# Designing a Minibinder Against a Sigma-70 Family Factor

Our target is a sigma-70 family RNA polymerase sigma factor from Phascolarctobacterium; the sequence may be a single domain of it. Sigma factors help RNA polymerase recognize promoters.

Target sequence: MTDYLRKAEIVLKNYSLLRESLRHINHRISKLTMMGAPKTLTALDVSAVSGTGRMTTEAILAEMADKQAEKAATIQTIHDIEQALAAVEERKECEDYRKLLIMWYVDELGKEQIISILGYSSRQSIYSHRHKALRKFAVAYFGAKAMELEKQ

The site is mostly helical. One part is the target's N-terminal stretch, with L5, R6, E9 and K13. The other is a later helix with R123, Q124, Y127, S128, R130, H131, K132, L134 and R135, and W104 and K111 lie close by. Basic side chains dominate, with nonpolar and aromatic groups among them.

The binder is a 75-residue minibinder.

Starting design: MSKEIKKRIERIIEKADKKGSSISPQSFAEQLLAIVDKNKLTKEDIEEVIEILKRYKNPNFDIALDLLEDYAKDL

Co-folded model of the target and the binder:
Amino acid sequence: MTDYLRKAEIVLKNYSLLRESLRHINHRISKLTMMGAPKTLTALDVSAVSGTGRMTTEAILAEMADKQAEKAATIQTIHDIEQALAAVEERKECEDYRKLLIMWYVDELGKEQIISILGYSSRQSIYSHRHKALRKFAVAYFGAKAMELEKQ
Amino acid sequence: MSKEIKKRIERIIEKADKKGSSISPQSFAEQLLAIVDKNKLTKEDIEEVIEILKRYKNPNFDIALDLLEDYAKDL
């Protein structure tokens, strides 16, 4: 068992957490933007901003820069996962591999449910196909460092 | 696991080890997993097969080890 297969499993299991994190990052950015609203708003708007968890201008700008960097990194990671999943389906015989990885790691469906949905004839076939799909994902996601997986 | 099944598995593993680089690691792993599934081996039986494979220290068995470990986890 190579280290890259275990890393690939972790990446796929964390996909949903990455998307949730992006939602929270976007929510925080929105709050920081409102805290820097122009003074041309009504007096009530200015009062509400100054009355709720006041931060210095320097602190607001520092956190905004941090959150924008965090957002960019999170988006890039989600994009890389989605591109690697798309690459797994490059051939007709692999057409279910993307669905299999999503059902197994992201949706965490029971194995009997996956067998039924995808129409596998035997339980052992799903493990063989999952192993092949995960290897293709690891090569696509990690690149040359995982190339040894393809030679097995 | 029955004595007969264990001897069959050991013979298949020994034969695969002797073939060296001429075996397909994927095909060997699929053959072994099919026997495990068909004969309804328990988690404990599968762990015994894993230990037998590990004794050979043969890289051609790495796929078989991965498949058996994954299969056994879900039992």

Its helices 2 and 4 face the target. On helix 2, Q26, E30, L33 and D37 make contacts; on helix 4, I63, L67, D70, Y71 and D74 do. Every structure here is modelled, and every verdict on binding comes from a computed estimate of the interface, not from an experiment.

Each design below starts from the best design so far. Try to guess each outcome before reading on.

## 1. E30→D, D66→F, D70→G

E30, on helix 2, hydrogen-bonds to the target's S128 and forms a salt bridge with its K132. On helix 4, D66 makes only slight contact with the target's L5 and H131, while D70 pairs with R130 but sits near the like-charged E9.

The three mutations together are predicted to stabilize the complex, and all are carried forward. D30 keeps the bond to S128 but loses K132. F66 now lies against the target's L5, R6, R130, H131 and L134, and G70 makes little contact. A likely reason is the nonpolar surface F66 covers, though the three changes are not separated.

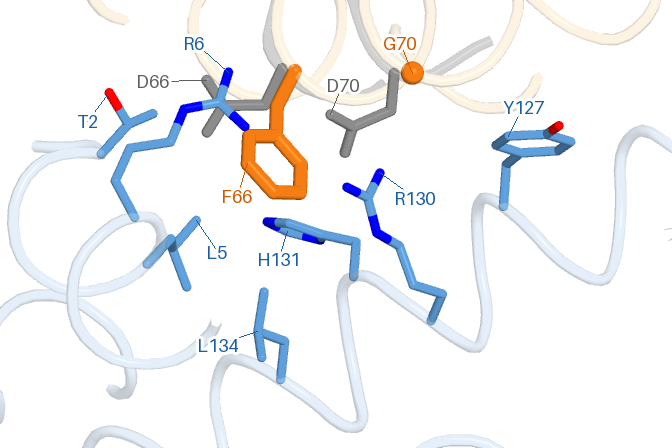
D66→F and D70→G, with the old side chains in gray, the new ones in orange and target residues including L5, R130, H131 and L134 in blue. Only one of the repeated predictions is pictured each time, with dashes for its possible hydrogen bonds; the discussion ignores those that don't recur across predictions.

## 2. D30→E, F66→E, G70→D

This design puts acids at all three positions just changed. F66 has its broad nonpolar contact, D30 its bond to the target's S128, and G70 almost nothing.

It is predicted to bind far more weakly, so the best design so far stands. E66 gains polar contacts, including a salt bridge with the target's R135 and hydrogen bonds to T2 and H131. E30 regains K132, and D70 regains R130 along with its like-charged neighbor E9. The new polar contacts apparently do not repay what is lost, perhaps chiefly the phenyl ring's nonpolar contact.

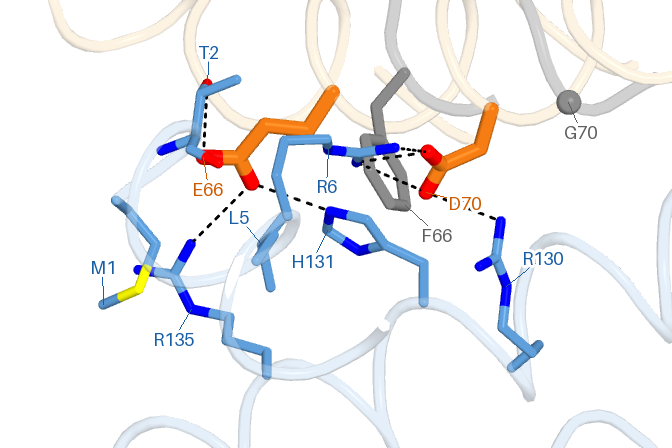
F66→E and G70→D, drawn with target residues including L5, R130, H131 and R135.

## 3. I63→V

I63, on helix 4, rests against the target's H131. The mutation trims one carbon from a branched nonpolar side chain.

The change is predicted to stabilize the complex, and V63 is carried forward. V63 still meets H131 and also reaches the target's Q152. The contacts differ too little to explain the gain firmly; the smaller side chain may simply fit better.

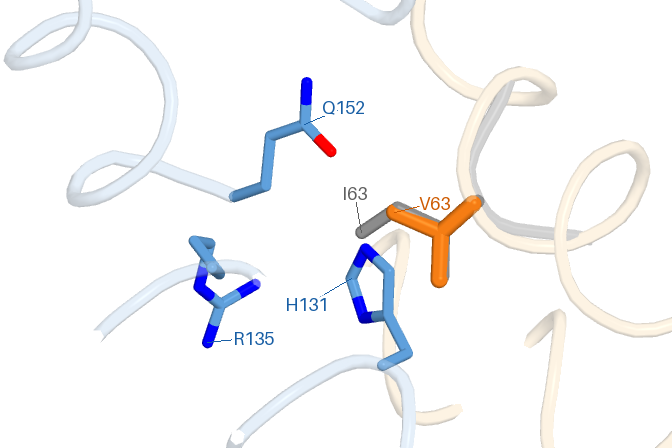
I63→V beside the target's H131, R135 and Q152.

## 4. G70→A

G70 makes only light contact with the target's Y127 and R130. Alanine adds a single methyl group.

Predicted binding is essentially unchanged, and G70 stays. A70 does rest against Y127, but so small a nonpolar group probably adds little.

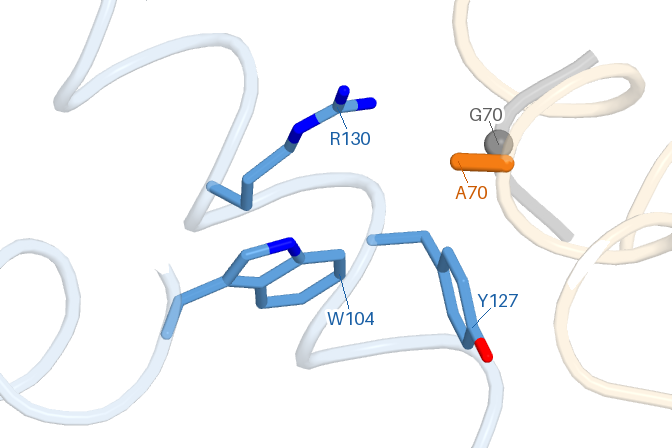
G70→A near the target's W104, Y127 and R130.

## 5. F66→T, L75→Y

F66 holds its nonpolar contact with the target's L5, R6, R130, H131 and L134. L75, in the loop at the binder's end, only grazes R123.

The pair is predicted to destabilize the complex severely, and neither mutation is kept. The model settles on no trustworthy placement, so there are no new contacts to interpret. Threonine is smaller and more polar than phenylalanine, which may contribute, but L75→Y cannot be ruled out as a cause.

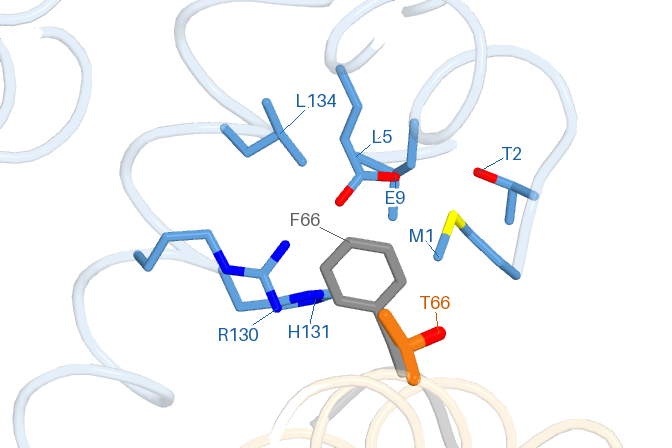
F66→T among target residues including L5, R130, H131 and L134.

## 6. F66→Y

This mutation keeps the aromatic ring of F66 and adds a hydroxyl group. The position still faces the target's L5, R6, R130, H131 and L134.

On its own, the change is predicted to bind more weakly, and F66 stays. Y66 keeps most of the contacts and gains a hydrogen bond to the target's E9, but loses L134. The likely cost is placing a polar group in a largely nonpolar contact.

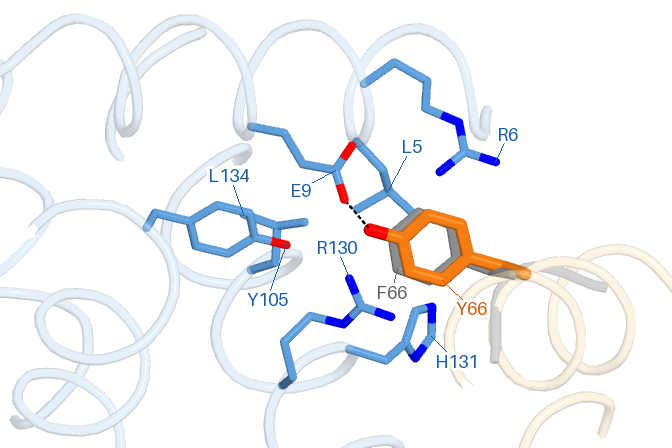
F66→Y with target residues including L5, E9, H131 and L134.

## 7. V63→A, E69→R

V63 rests against the target's H131 and Q152. E69, also on helix 4, forms a salt bridge with the target's R6.

Together these mutations are predicted to bind far more weakly, and both are dropped. A63 makes only slight contact, while R69 places a positive charge near R6. Repulsion there is a plausible cause, but the smaller side chain at 63 may matter as well.

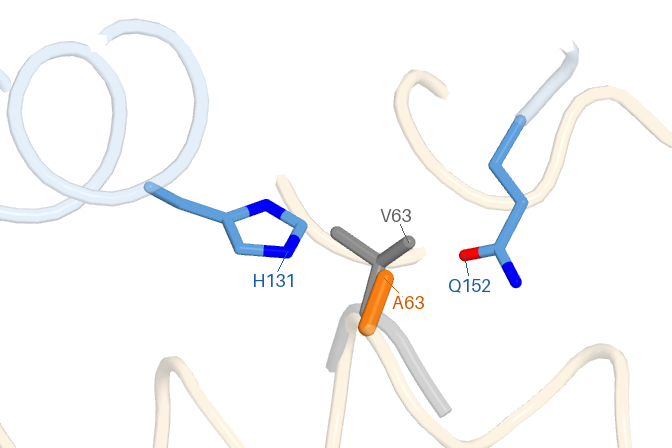
V63→A beside the target's H131 and Q152.

## 8. L67→I, L75→A

L67, on helix 4, contacts the target's Y127, S128 and H131. L75 only skims R123.

The prediction is a large loss of binding, and the best design so far is unchanged. I67 keeps Y127 and H131 but loses S128, and A75 has no lasting contact. These modest differences do not account for so large a drop, nor do they show which mutation causes it.

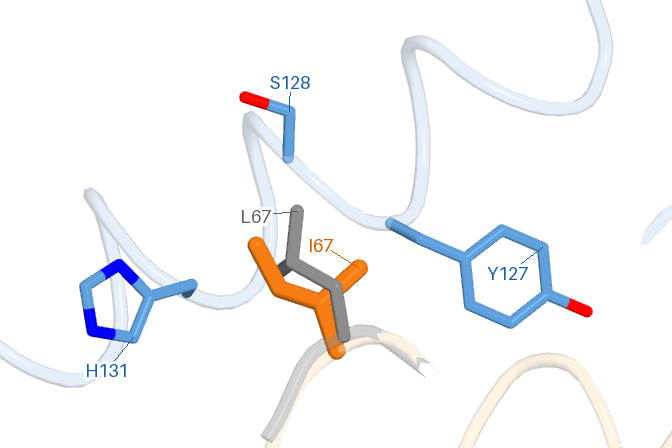
L67→I against the target's Y127, S128 and H131.

## 9. E69→Y

E69 has one clear role, its salt bridge with the target's R6. Tyrosine offers a larger, aromatic but uncharged side chain.

This single mutation is predicted to destabilize the complex, and E69 remains. Y69 finds no steady contact with the target. Losing the charge pair is the likeliest explanation.

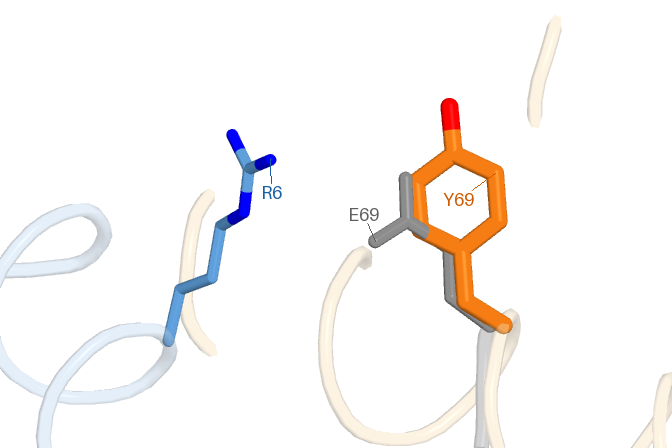
E69→Y near the target's R6.

## 10. F66→I

Here F66 gives way to a side chain that is still nonpolar but smaller and not aromatic. F66 spans the target's L5, R6, R130, H131 and L134.

I66 is predicted to bind more weakly, so F66 is retained. Isoleucine keeps only H131, and the salt bridge between E69 and the target's R6 is lost as well. Isoleucine probably cannot cover the surface that the larger aromatic ring does.

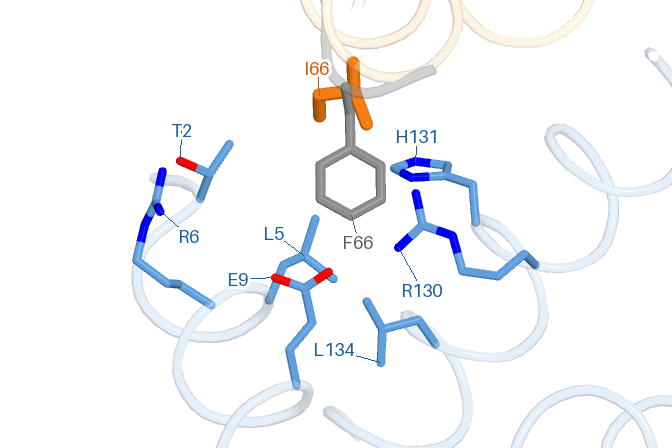
F66→I with target residues including L5, R6, H131 and L134.

## 11. D30→G, L33→V

Both mutations are on helix 2. D30 hydrogen-bonds to the target's S128, and L33 lies against Q124.

The pair is predicted to weaken binding greatly, and neither is kept. No reliable placement emerges from the model. Glycine has no side chain to bond S128, which may be part of the cause, but the effect of L33→V is not separated.

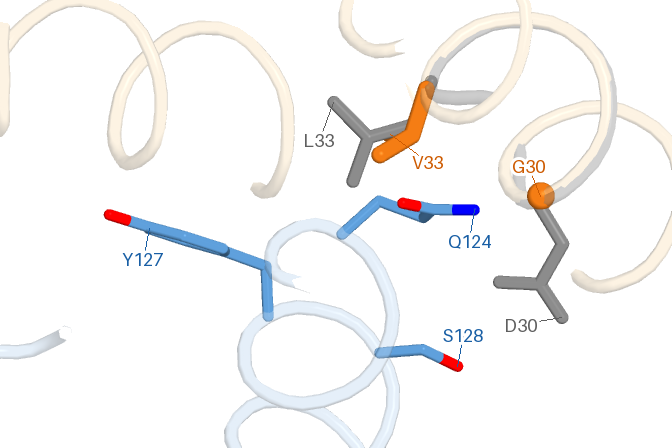
L33→V and D30→G, laid onto the earlier design's pose, near the target's Q124, Y127 and S128.

## 12. D37→F, L67→Q, E69→D

D37, on helix 2, touches the target's Q124. L67 contacts Y127, S128 and H131, and E69 pairs with R6.

This combination is predicted to bind more weakly, and all three mutations are set aside. F37 reaches R123, Q124 and Y127, Q67 adds a hydrogen bond to H131, and D69 keeps the salt bridge. Elsewhere, D30 loses its bond to S128 and Q26 loses contacts with H131 and K132. Those losses may outweigh the gains, but no single mutation can be blamed.

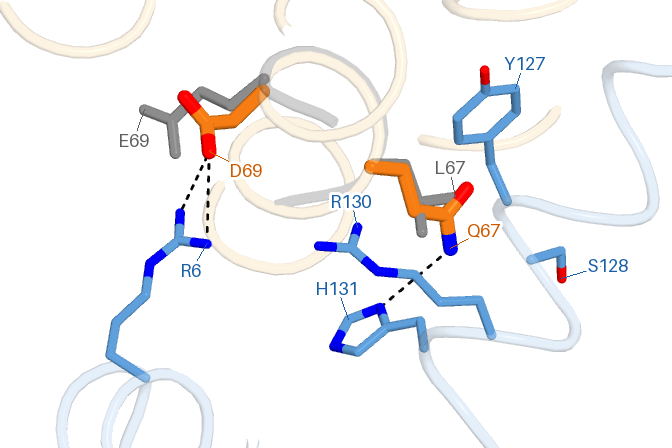
L67→Q and E69→D with target residues including R6, Y127, S128 and H131.

## 13. V63→I, Y71→F, K73→R

V63 touches the target's H131 and Q152, and Y71 lies against R123 and Y127. K73, also on helix 4, sits near the like-charged K13.

The three are predicted to destabilize the complex, and none is carried forward. I63 and F71 keep the same neighbors as before. R73 pairs with the target's E9 but also comes near R6 and R130, so repulsion may offset that bridge.

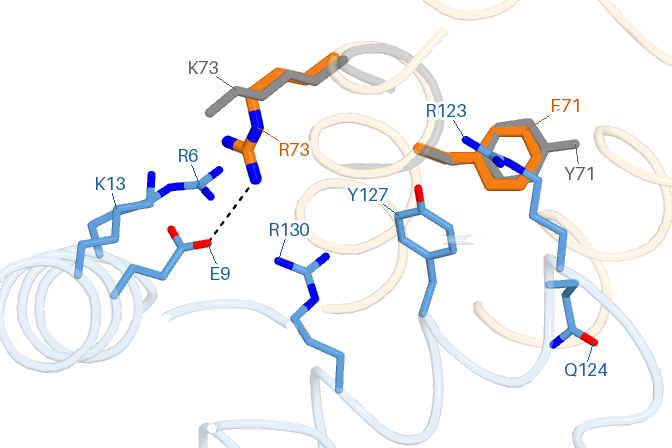
Y71→F and K73→R with target residues including R6, E9, R123 and Y127.

## 14. Q26→M, F66→E, G70→D

Q26, on helix 2, hydrogen-bonds to the target's S128 and H131 and lies against K132. F66 makes its broad nonpolar contact, and G70 makes very little.

This design is predicted to bind far more weakly, and the best design so far stays in place. M26 keeps its neighbors without the hydrogen bonds, D70 pairs with R130, and E66 touches only H131. Losing the nonpolar contact at 66 is again a reasonable suspect, though not an isolated one.

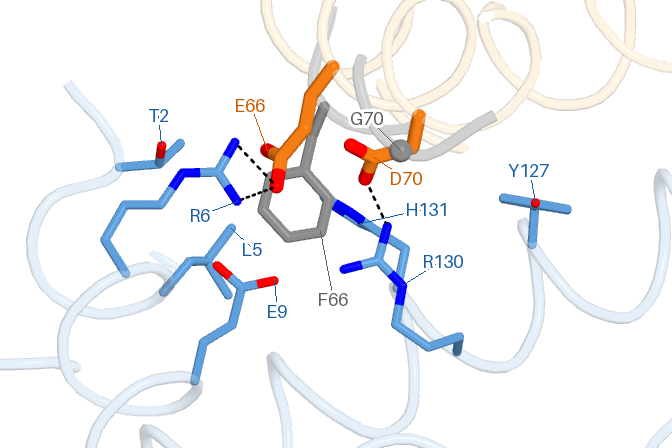
F66→E and G70→D with target residues including L5, Y127, R130 and H131.

## 15. E69→M, D74→N

E69 pairs with the target's R6. D74, further along helix 4, forms a salt bridge with K111 and a hydrogen bond to Y127.

Together the mutations are predicted to destabilize the complex severely, and both are rejected. The model gives no dependable placement. Each mutation removes a negative charge that faces a basic target residue, which is probably costly, but their shares are unknown.

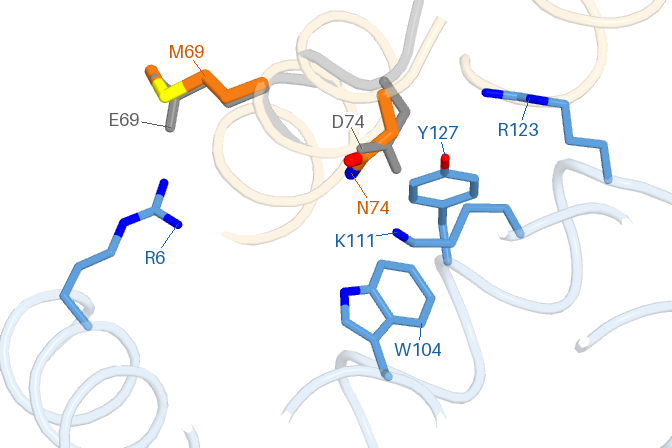
D74→N and E69→M, laid onto the earlier design's pose, with target residues including R6, K111 and Y127.

## 16. D62→N, Y71→M, L75→K

D62, on helix 4, makes a slight contact with the target's T2. Y71 lies against R123 and Y127, and L75 brushes R123.

A large loss of binding is predicted, and none of the three is kept. M71 holds Y127 but loses R123, while N62 and K75 have no steady contact. Losing the aromatic ring at 71 may matter, though the other two mutations confound the result.

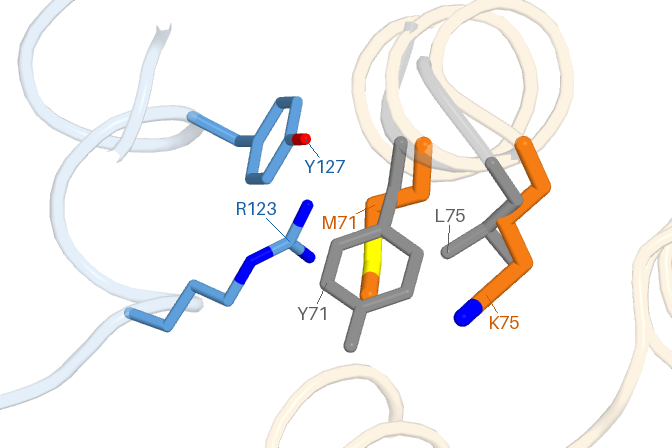
Y71→M and L75→K near the target's R123 and Y127.

## 17. L33→P, K73→Q

L33, in helix 2, lies against the target's Q124. K73, on helix 4, is near K13.

The pair is predicted to bind far more weakly, and both mutations are dropped. Again the model yields no trustworthy placement. Proline tends to disrupt helices, so L33→P is a strong suspect, but K73→Q is not cleared.

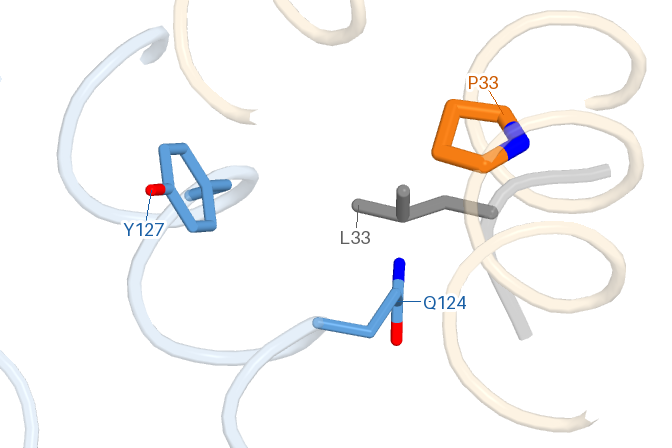
L33→P near the target's Q124 and Y127.

## 18. A16→G, Q26→D

A16, on helix 1, has no steady contact with the target. Q26 hydrogen-bonds to the target's S128 and H131 and touches K132.

The two together are predicted to bind more tightly, and both are carried forward. G16 still makes no contact, while D26 forms a salt bridge with the target's R135. An acid facing this basic stretch is the likely reason, although a contribution from A16→G cannot be excluded.

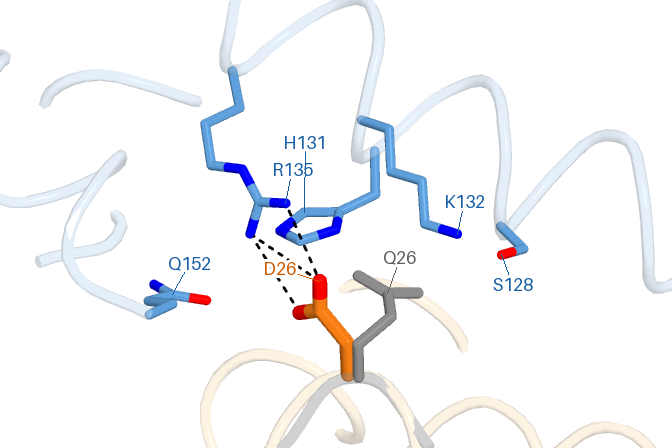
Q26→D with target residues including S128, H131, K132 and R135.

## The best design overall

The last design is the best of all, and is predicted to bind far more tightly than the starting one. It carries A16→G, Q26→D, E30→D, I63→V, D66→F and D70→G.

Final sequence: MSKEIKKRIERIIEKGDKKGSSISPDSFADQLLAIVDKNKLTKEDIEEVIEILKRYKNPNFDVALFLLEGYAKDL

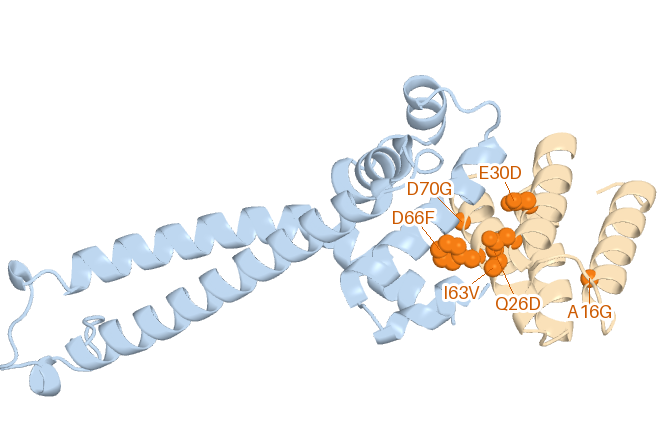
The whole final complex, with the target in pale blue, the binder in pale orange and the side chains that differ from the start as orange spheres.

## What this target wants from a binder

The predictions favor a nonpolar center on helix 4 with acids around it. Position 66 gives the clearest lesson: it favors phenylalanine, facing the target's L5, R130, H131 and L134. Tyrosine and isoleucine are each weaker on their own, and glutamate and threonine appear only in much weaker combinations.

Position 63 favors valine over isoleucine. Alanine there fares badly, but only alongside E69→R. Position 70 accepts glycine or alanine equally.

Acids suit the basic surface where they can pair with it. E69 faces R6, and replacing it with tyrosine alone weakens predicted binding. D74 faces K111, and D26 faces R135, though the evidence for these two comes from paired mutations. D30 offers a hydrogen bond to S128. An acid is not welcome everywhere, as position 66 shows.

L33, L67 and Y71 are best left alone for now: every design that changes them is predicted to be weaker, but always with other mutations present. The main things to avoid are polar groups at 66, a positive charge at 69 near R6, and proline within helix 2, with the last two still awaiting a test on their own.